Variants of a minibinder against DNA-deoxyinosine glycosylase

The target was DNA-deoxyinosine glycosylase from Methanomicrobiales.

Target sequence: MTGGSGGPAPPEDGRRRSLPPVAGPDARVLILGSFPSEQSLEKEEYYANPRNQFWHIMEALFSIDPALPYGERCAALVDRGVALWDVVASCRRAGSSDAAIRDAAANDIEGFLARHRRVRHIALNGTTGAEAQLRRHNPGIFSLPGISVATYPSTSPAHARLTLAEKVAAWEEICGFL

Starting binder sequence: GIRDDVGAVRRAARRLARQYRGTAAGESFARYHYLASLLYDSIPDDDRRFRRIFRRFQRRFRRFARAVGQ

Structure prediction before any mutation:
Amino acid sequence: MTGGSGGPAPPEDGRRRSLPPVAGPDARVLILGSFPSEQSLEKEEYYANPRNQFWHIMEALFSIDPALPYGERCAALVDRGVALWDVVASCRRAGSSDAAIRDAAANDIEGFLARHRRVRHIALNGTTGAEAQLRRHNPGIFSLPGISVATYPSTSPAHARLTLAEKVAAWEEICGFL
Amino acid sequence: GIRDDVGAVRRAARRLARQYRGTAAGESFARYHYLASLLYDSIPDDDRRFRRIFRRFQRRFRRFARAVGQ
């Protein structure tokens, strides 16, 4: 029995779908990545790679223990007014590299914002990933009145130019919108 | 230098966390103290990115403190 995959025949090689948003009705900050890593898709968890610093940054900002079960970590973010999603809804990709993304279809970010009217800040996880994809697919978001958009250092281990402490200090800006 | 300035934020945040203990502002100042302590322990020798990140962090801390102190 194949676990977690009981749907129709596999799509053509390389095409993958992103995860649904983690969000509550009163979300104030939307954190956007580009597209989940292979580990995140396999586990159906945002930022599942243990070397990804996202959950350690959330620990530093919100006292969310990264050893908690994923659902509990997400519930804690939701309680703080933080939502998680990605810019890319589906794409072809071999591996987990953002550079390998092809034929991307974007998530309906504007629709999400229409349904979550308390969002006032969009936090983009990385310049070459989330920001680049949002500029490509949803450039109007950068001009929406009442919504601030900022890019923060990528939490990916591949982007090691900054220490964890430096990344936490940069990401702390989101707390001013909660 | 930069180390002294990070230390100053660290000390001010700790003092304000005590002053506002038991309030939402106090929790925010405690977090600023924690984050400034992390920065203090990780200051690189010659990284302009660290300085830029710290200066933005410092400005946010000062703005928050002013807003709460009124």

All structures and changes in binding described here were predicted by computation, and none was measured.

Design 1. The starting binder served as the first template, the best design so far on which swaps were made. With Y to R at position 34 and R to K at position 60, computed binding went down. In the template, binder Y34 on helix 2 lay against target A60. Binder R60 on helix 3 formed a salt bridge with target E172, hydrogen-bonded to the backbone of A169 and rested against E173. The variant could not be placed reliably, and the loss could not be assigned to either swap.

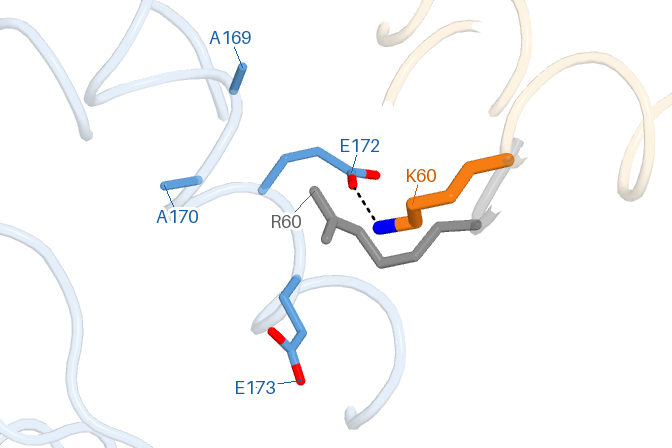
R to K at position 60, with the old side chain in gray, the new one in orange and target A169, A170, E172 and E173 in blue. Each close-up shows one of several predicted models, with close polar atoms joined by dashes; the description keeps to bonds found in a majority of the models.

Design 2. Swapping L to K at position 39 decreased predicted affinity. Binder L39, on helix 2, had covered target A165 and A169. Although the lysine's position was uncertain, these alanines offered only methyl groups, which probably made them poor neighbors for a charged amine.

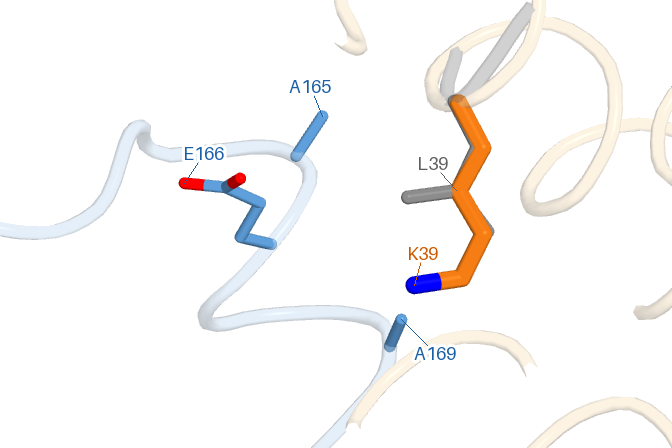
L to K at position 39, laid onto the template's pose, with target A165, E166 and A169.

Design 3. R to E at position 49 was combined with I to W at position 53, and computed binding went down. On binder helix 3, R49 had touched target L162 and the like-charged R161, while I53 had fitted against target L162, E166 and A169. Glutamate should in principle have suited a neighboring arginine, so the bulky tryptophan was a plausible cause, but neither swap was tested alone and no dependable model of the complex emerged.

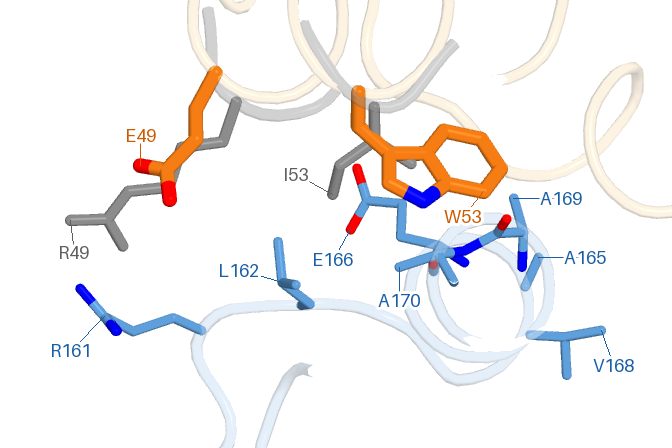
R to E at position 49 and I to W at position 53, laid onto the template's pose, with target residues including R161, L162, E166 and A169.

Design 4. Predicted affinity decreased with R to H at position 31. Binder R31, on helix 2, had leaned on target L61. Histidine, being shorter and mostly uncharged, may have lacked the reach or the charge for this site, although its own contacts could not be established.

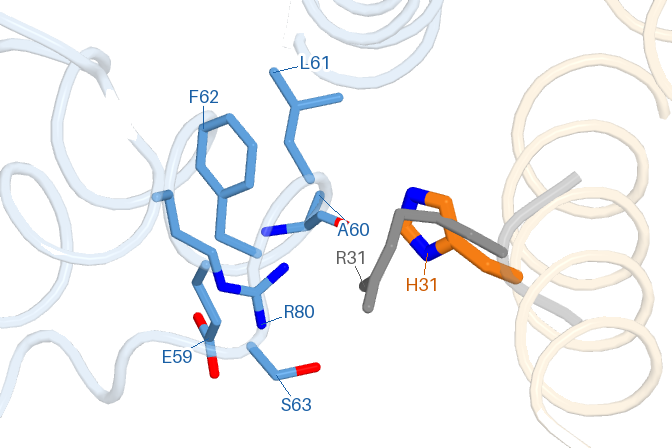
R to H at position 31, with target E59, A60, L61, F62, S63 and R80.

Design 5. When L to K was introduced at position 35, computed binding went down. Binder L35 had extended from helix 2 to meet target V168 and E172. Lysine could conceivably have paired with that glutamate, but no reliable bound arrangement was found. Losing a nonpolar partner for the valine probably outweighed any attraction.

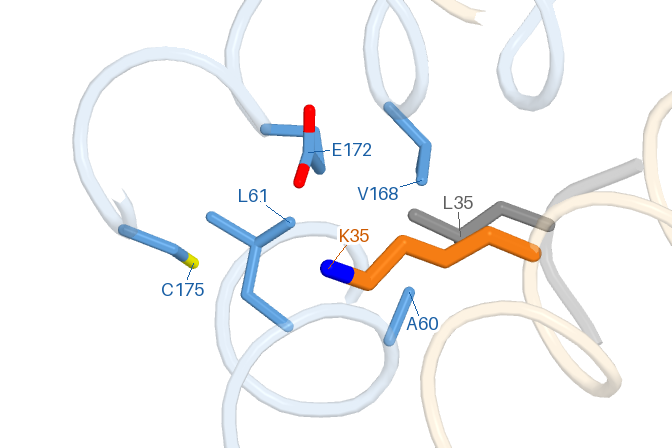
L to K at position 35, with target A60, L61, V168, E172 and C175.

Design 6. The swap of R to G at position 31 decreased predicted affinity. It removed the side chain that had met target L61, and the binder's placement became uncertain. Glycine may also have loosened helix 2. Together with design 4, this suggested that the long arginine side chain was useful here.

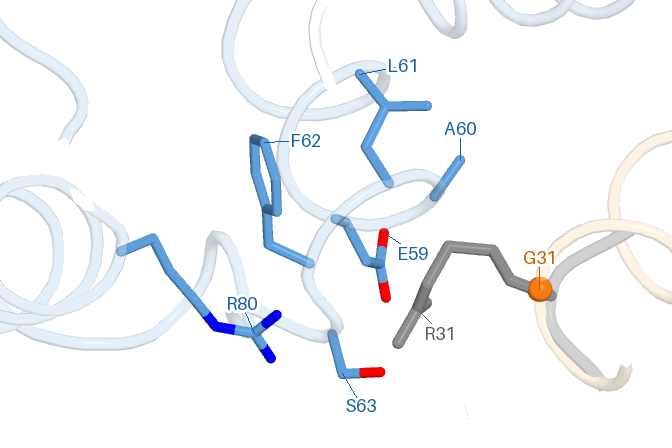
R to G at position 31, laid onto the template's pose, with target residues including A60, L61 and F62.

Design 7. With Y to K at position 32 and R to K at position 60, computed binding went down. Both original binder residues had engaged target E172, Y32 from helix 2 through packing and a hydrogen bond, and R60 through its salt bridge. The variant gave no trustworthy geometry and the swaps were not separated, but positive charge alone seemed insufficient to replace this pair.

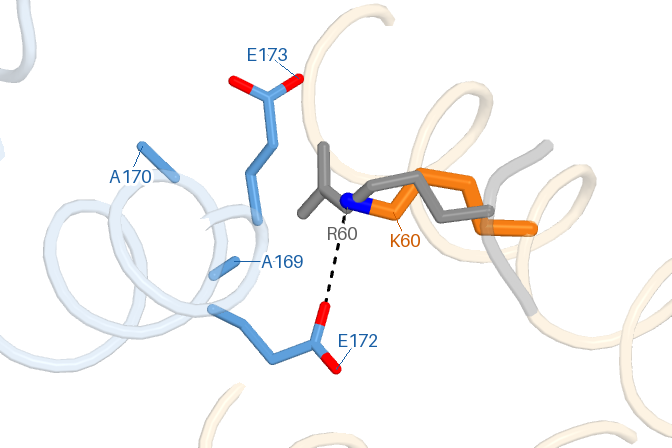
R to K at position 60, with target A169, A170, E172 and E173.

Design 8. Predicted affinity decreased after L to K at position 38. Binder L38, on helix 2, had only grazed target A165, and the lysine could not be located with confidence. So light a contact did little to explain the loss, though a charge may have been unwelcome beside the nonpolar patch.

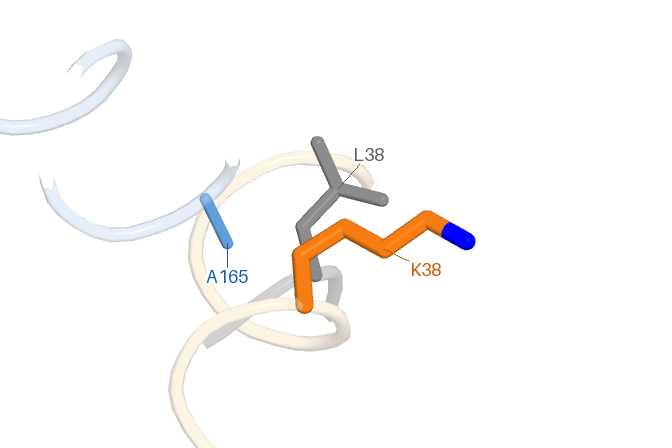
L to K at position 38, with target A165.

Design 9. Y to R at position 34 was made alone, and computed binding went up sharply. This design became the template. Where the tyrosine had simply rested on target A60, the arginine donated a hydrogen bond to that residue's backbone. Elsewhere, binder L38 settled against target A165 and V168, and binder D47 no longer lay close to the like-charged target E166. Replacing the rigid ring may therefore have let the whole binder seat more favorably. The result also pointed to the lysine at position 60 as the liability in design 1.

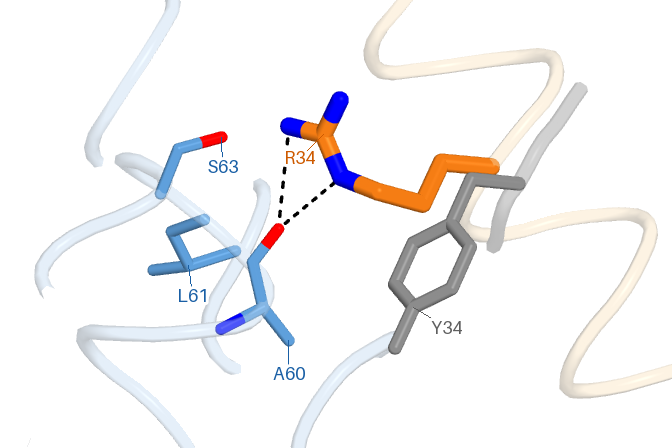
Y to R at position 34, with target A60, L61 and S63.

Design 10. Swapping D to L at position 47 increased predicted affinity, and the swap was carried forward. Neither residue at this helix 3 position made a persistent contact with the target, so contacts did not explain the gain. Leucine's greater preference for helices, or the removal of a negative charge from the general vicinity of target E166, might have contributed.

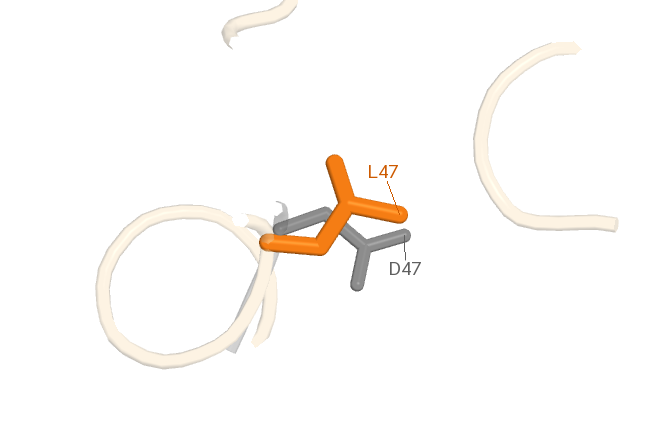
D to L at position 47, with no target residue near enough to be drawn.

Design 11. With R to Q at position 49, computed binding went up, and the design became the template. Binder R49 had touched target L162 while holding its positive charge near target R161. Glutamine kept the leucine contact and no longer met the arginine. The likely benefit was relief of repulsion by a neutral side chain still long enough to reach this target loop.

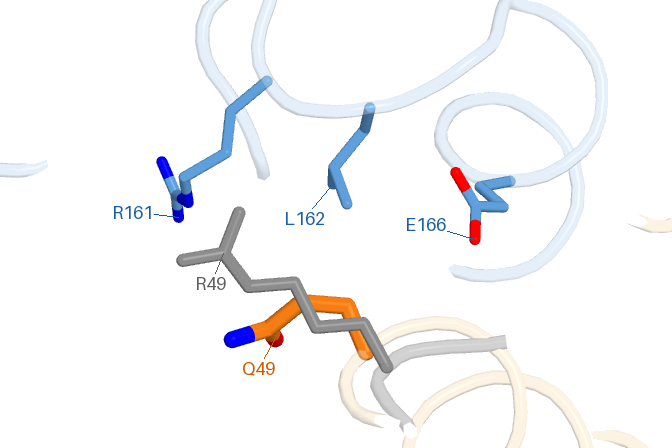
R to Q at position 49, with target R161, L162 and E166.

Design 12. R to K at position 60, made alone, decreased predicted affinity greatly, and the template was retained. Lysine preserved the salt bridge to target E172 and formed hydrogen bonds to the backbone of E172 and E173. However, the arginine's hydrogen bond to the backbone of target A169 and its packing against E173 disappeared, as did a backbone hydrogen bond between binder F50 and target E166. Arginine's broad guanidinium group could apparently hold a carboxylate and a backbone carbonyl in a geometry that lysine's single amine could not reproduce.

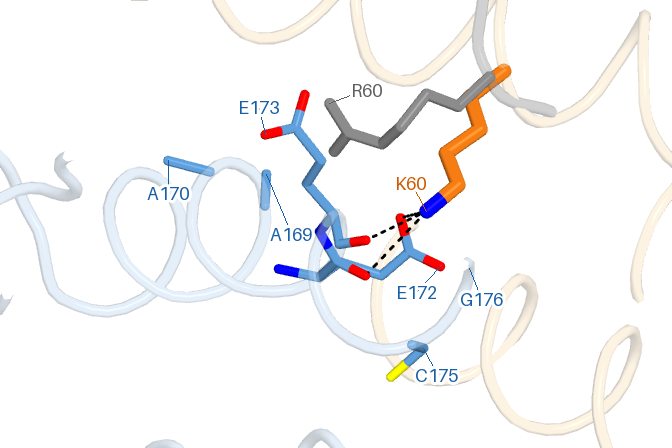
R to K at position 60, with target A169, A170, E172, E173, C175 and G176.

Design 13. L to F at position 35 was paired with R to K at position 60, and computed binding went down steeply. Binder L35 had contacted target V168 and E172, close to where binder R60 was anchored. No reliable complex was obtained. Because the lysine alone had caused a large loss, this design said little about the phenylalanine.

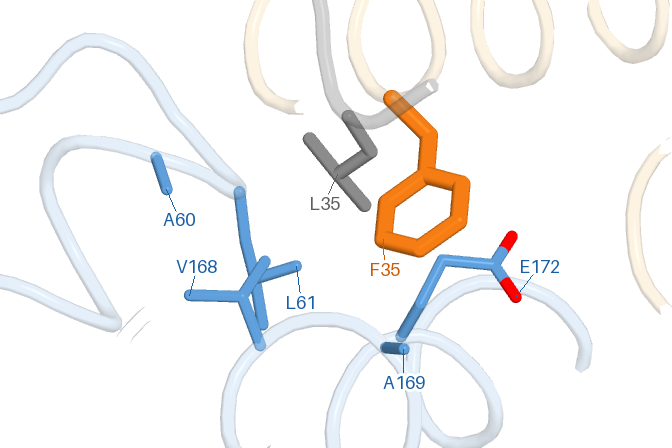
L to F at position 35, with target A60, L61, V168, A169 and E172.

Design 14. Predicted affinity decreased greatly with L to F at position 35 and L to I at position 39. Between them, the two binder leucines had covered target A165, V168, A169 and E172. Both replacements were nonpolar, which suggested that shape mattered as well as hydrophobicity. The larger ring or the branch near isoleucine's backbone could have spoiled the fit, but the variant's placement was uncertain and the effects were not separable.

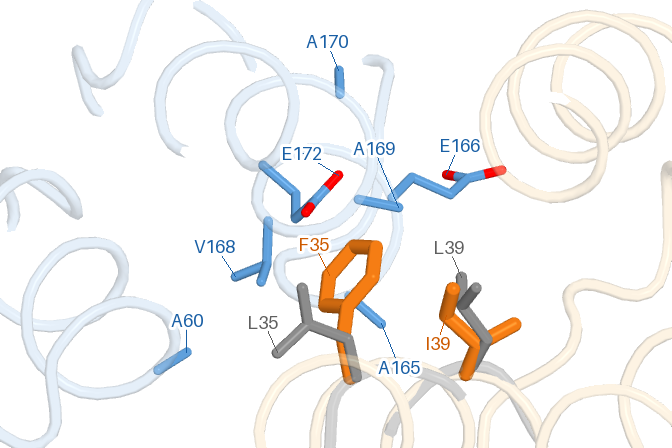
L to F at position 35 and L to I at position 39, laid onto the template's pose, with target residues including A165, V168, A169 and E172.

Design 15. With L to K at position 35 and L to Y at position 38, computed binding went down by a wide margin. Binder L35 had pressed against target V168 and E172, while binder L38 had lightly brushed target A60, A165 and V168. The new contacts could not be determined. Lysine had already been unfavorable in design 5, so any added cost of the tyrosine remained unknown.

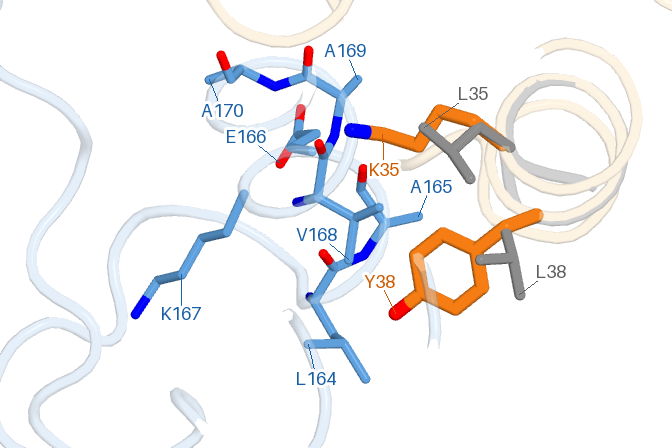
L to K at position 35 and L to Y at position 38, laid onto the template's pose, with target residues including A165, V168 and A169.

Design 16. The swap of L to E at position 39 produced a large decrease in predicted affinity. Binder L39 had sat over target A165 and A169, and the variant had no well-defined bound position. Since lysine had also fared poorly in design 2, the simplest inference was that this alanine surface disfavored a charge of either sign.

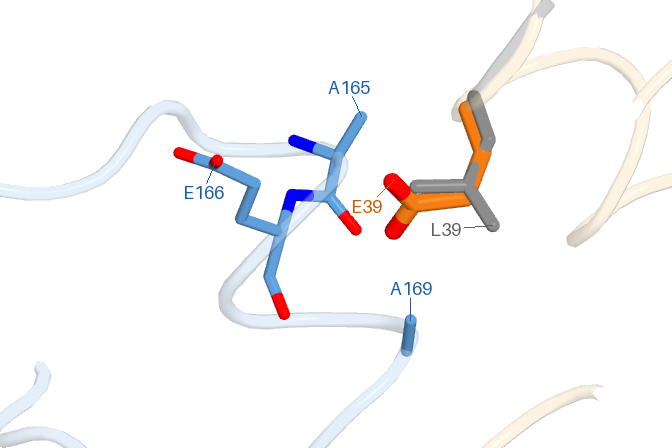
L to E at position 39, laid onto the template's pose, with target A165, E166 and A169.

Design 17. A to Q at position 12 was combined with L to V at position 35, and computed binding went up. Both swaps entered the template. Binder position 12, on helix 1, had no lasting target contact before or after. At position 35, valine kept the contact with target V168 and exchanged E172 for the nonpolar A169. Binder R34 gained a hydrogen bond to the backbone of target L61, whereas binder Y32 lost its hydrogen bond to target E172 and binder F57 lost contact with target A169. The smaller valine may have fitted the target helix better, but its contribution was not isolated.

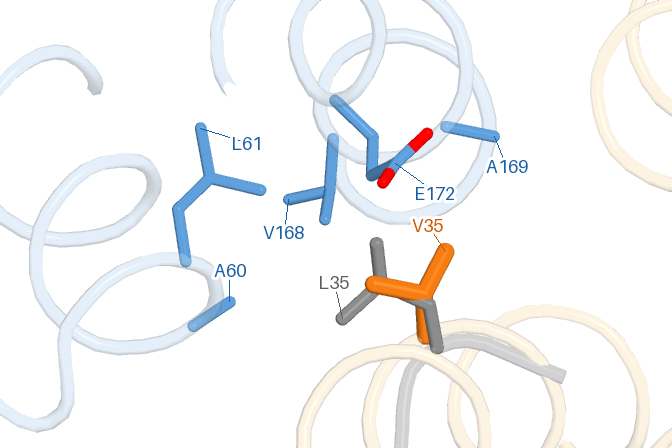
L to V at position 35, with target A60, L61, V168, A169 and E172.

Design 18. R to V at position 34 left predicted affinity essentially unchanged, and the template was kept. Binder R34 had hydrogen-bonded to target S63 and to the backbone of A60 and L61, whereas valine merely rested against A60. Those bonds thus seemed to bring little net benefit, perhaps because they only replaced bonds to water. The gain in design 9 may have owed more to removing tyrosine than to adding arginine.

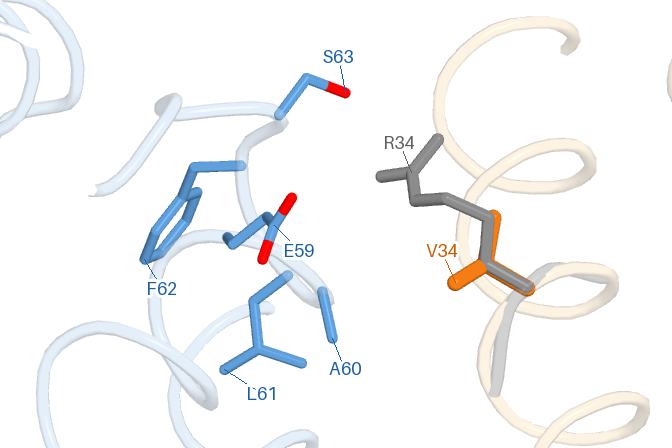
R to V at position 34, with target E59, A60, L61, F62 and S63.

Design 17 was the best overall, with computed binding far above that of the starting binder. It carried A to Q at position 12, Y to R at position 34, L to V at position 35, D to L at position 47 and R to Q at position 49, and its interface was predicted with confidence.

Final binder sequence: GIRDDVGAVRRQARRLARQYRGTAAGESFARYHRVASLLYDSIPDDLRQFRRIFRRFQRRFRRFARAVGQ

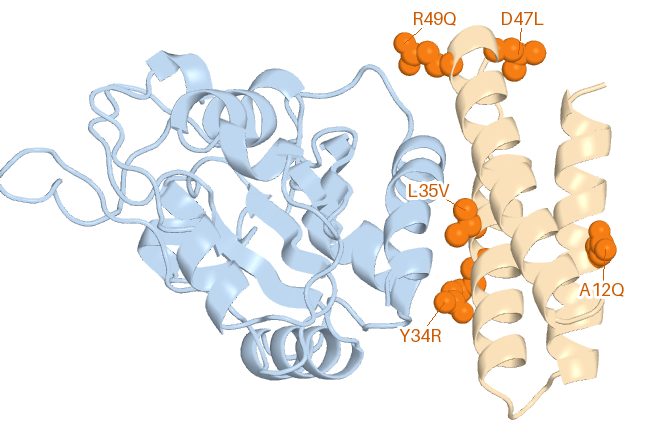
The final complex, with the target in pale blue, the binder in pale orange and side chains that differ from the start as orange spheres.

The predictions favored a binder that covered the target's A165, V168 and A169 with aliphatic side chains, supplied here by V35, L38 and L39 on helix 2 and I53 on helix 3. Beside this patch, they favored arginine at binder position 60, linking target E172 with the backbone of A169. Arginine was also preferred at binder position 31, which in the final model touched target L61 and C175 and formed a salt bridge with E172. Binder Y32 and F57 against target E172, binder F50 against target E166 and binder R56 paired with target E173 added to the interface, though none was varied alone.

Toward the edges, the predictions favored neutral glutamine over arginine at binder position 49, and leucine over aspartate at position 47. At position 34, arginine was preferred to tyrosine, and valine served about as well as arginine. They disfavored lysine at binder positions 35 and 38, either charge at 39, histidine or glycine at 31, and even the conservative lysine at 60. Aromatic swaps at 35, 38 and 53 appeared only in designs with lower predicted affinity, but always alongside another swap, so the case against them was less certain.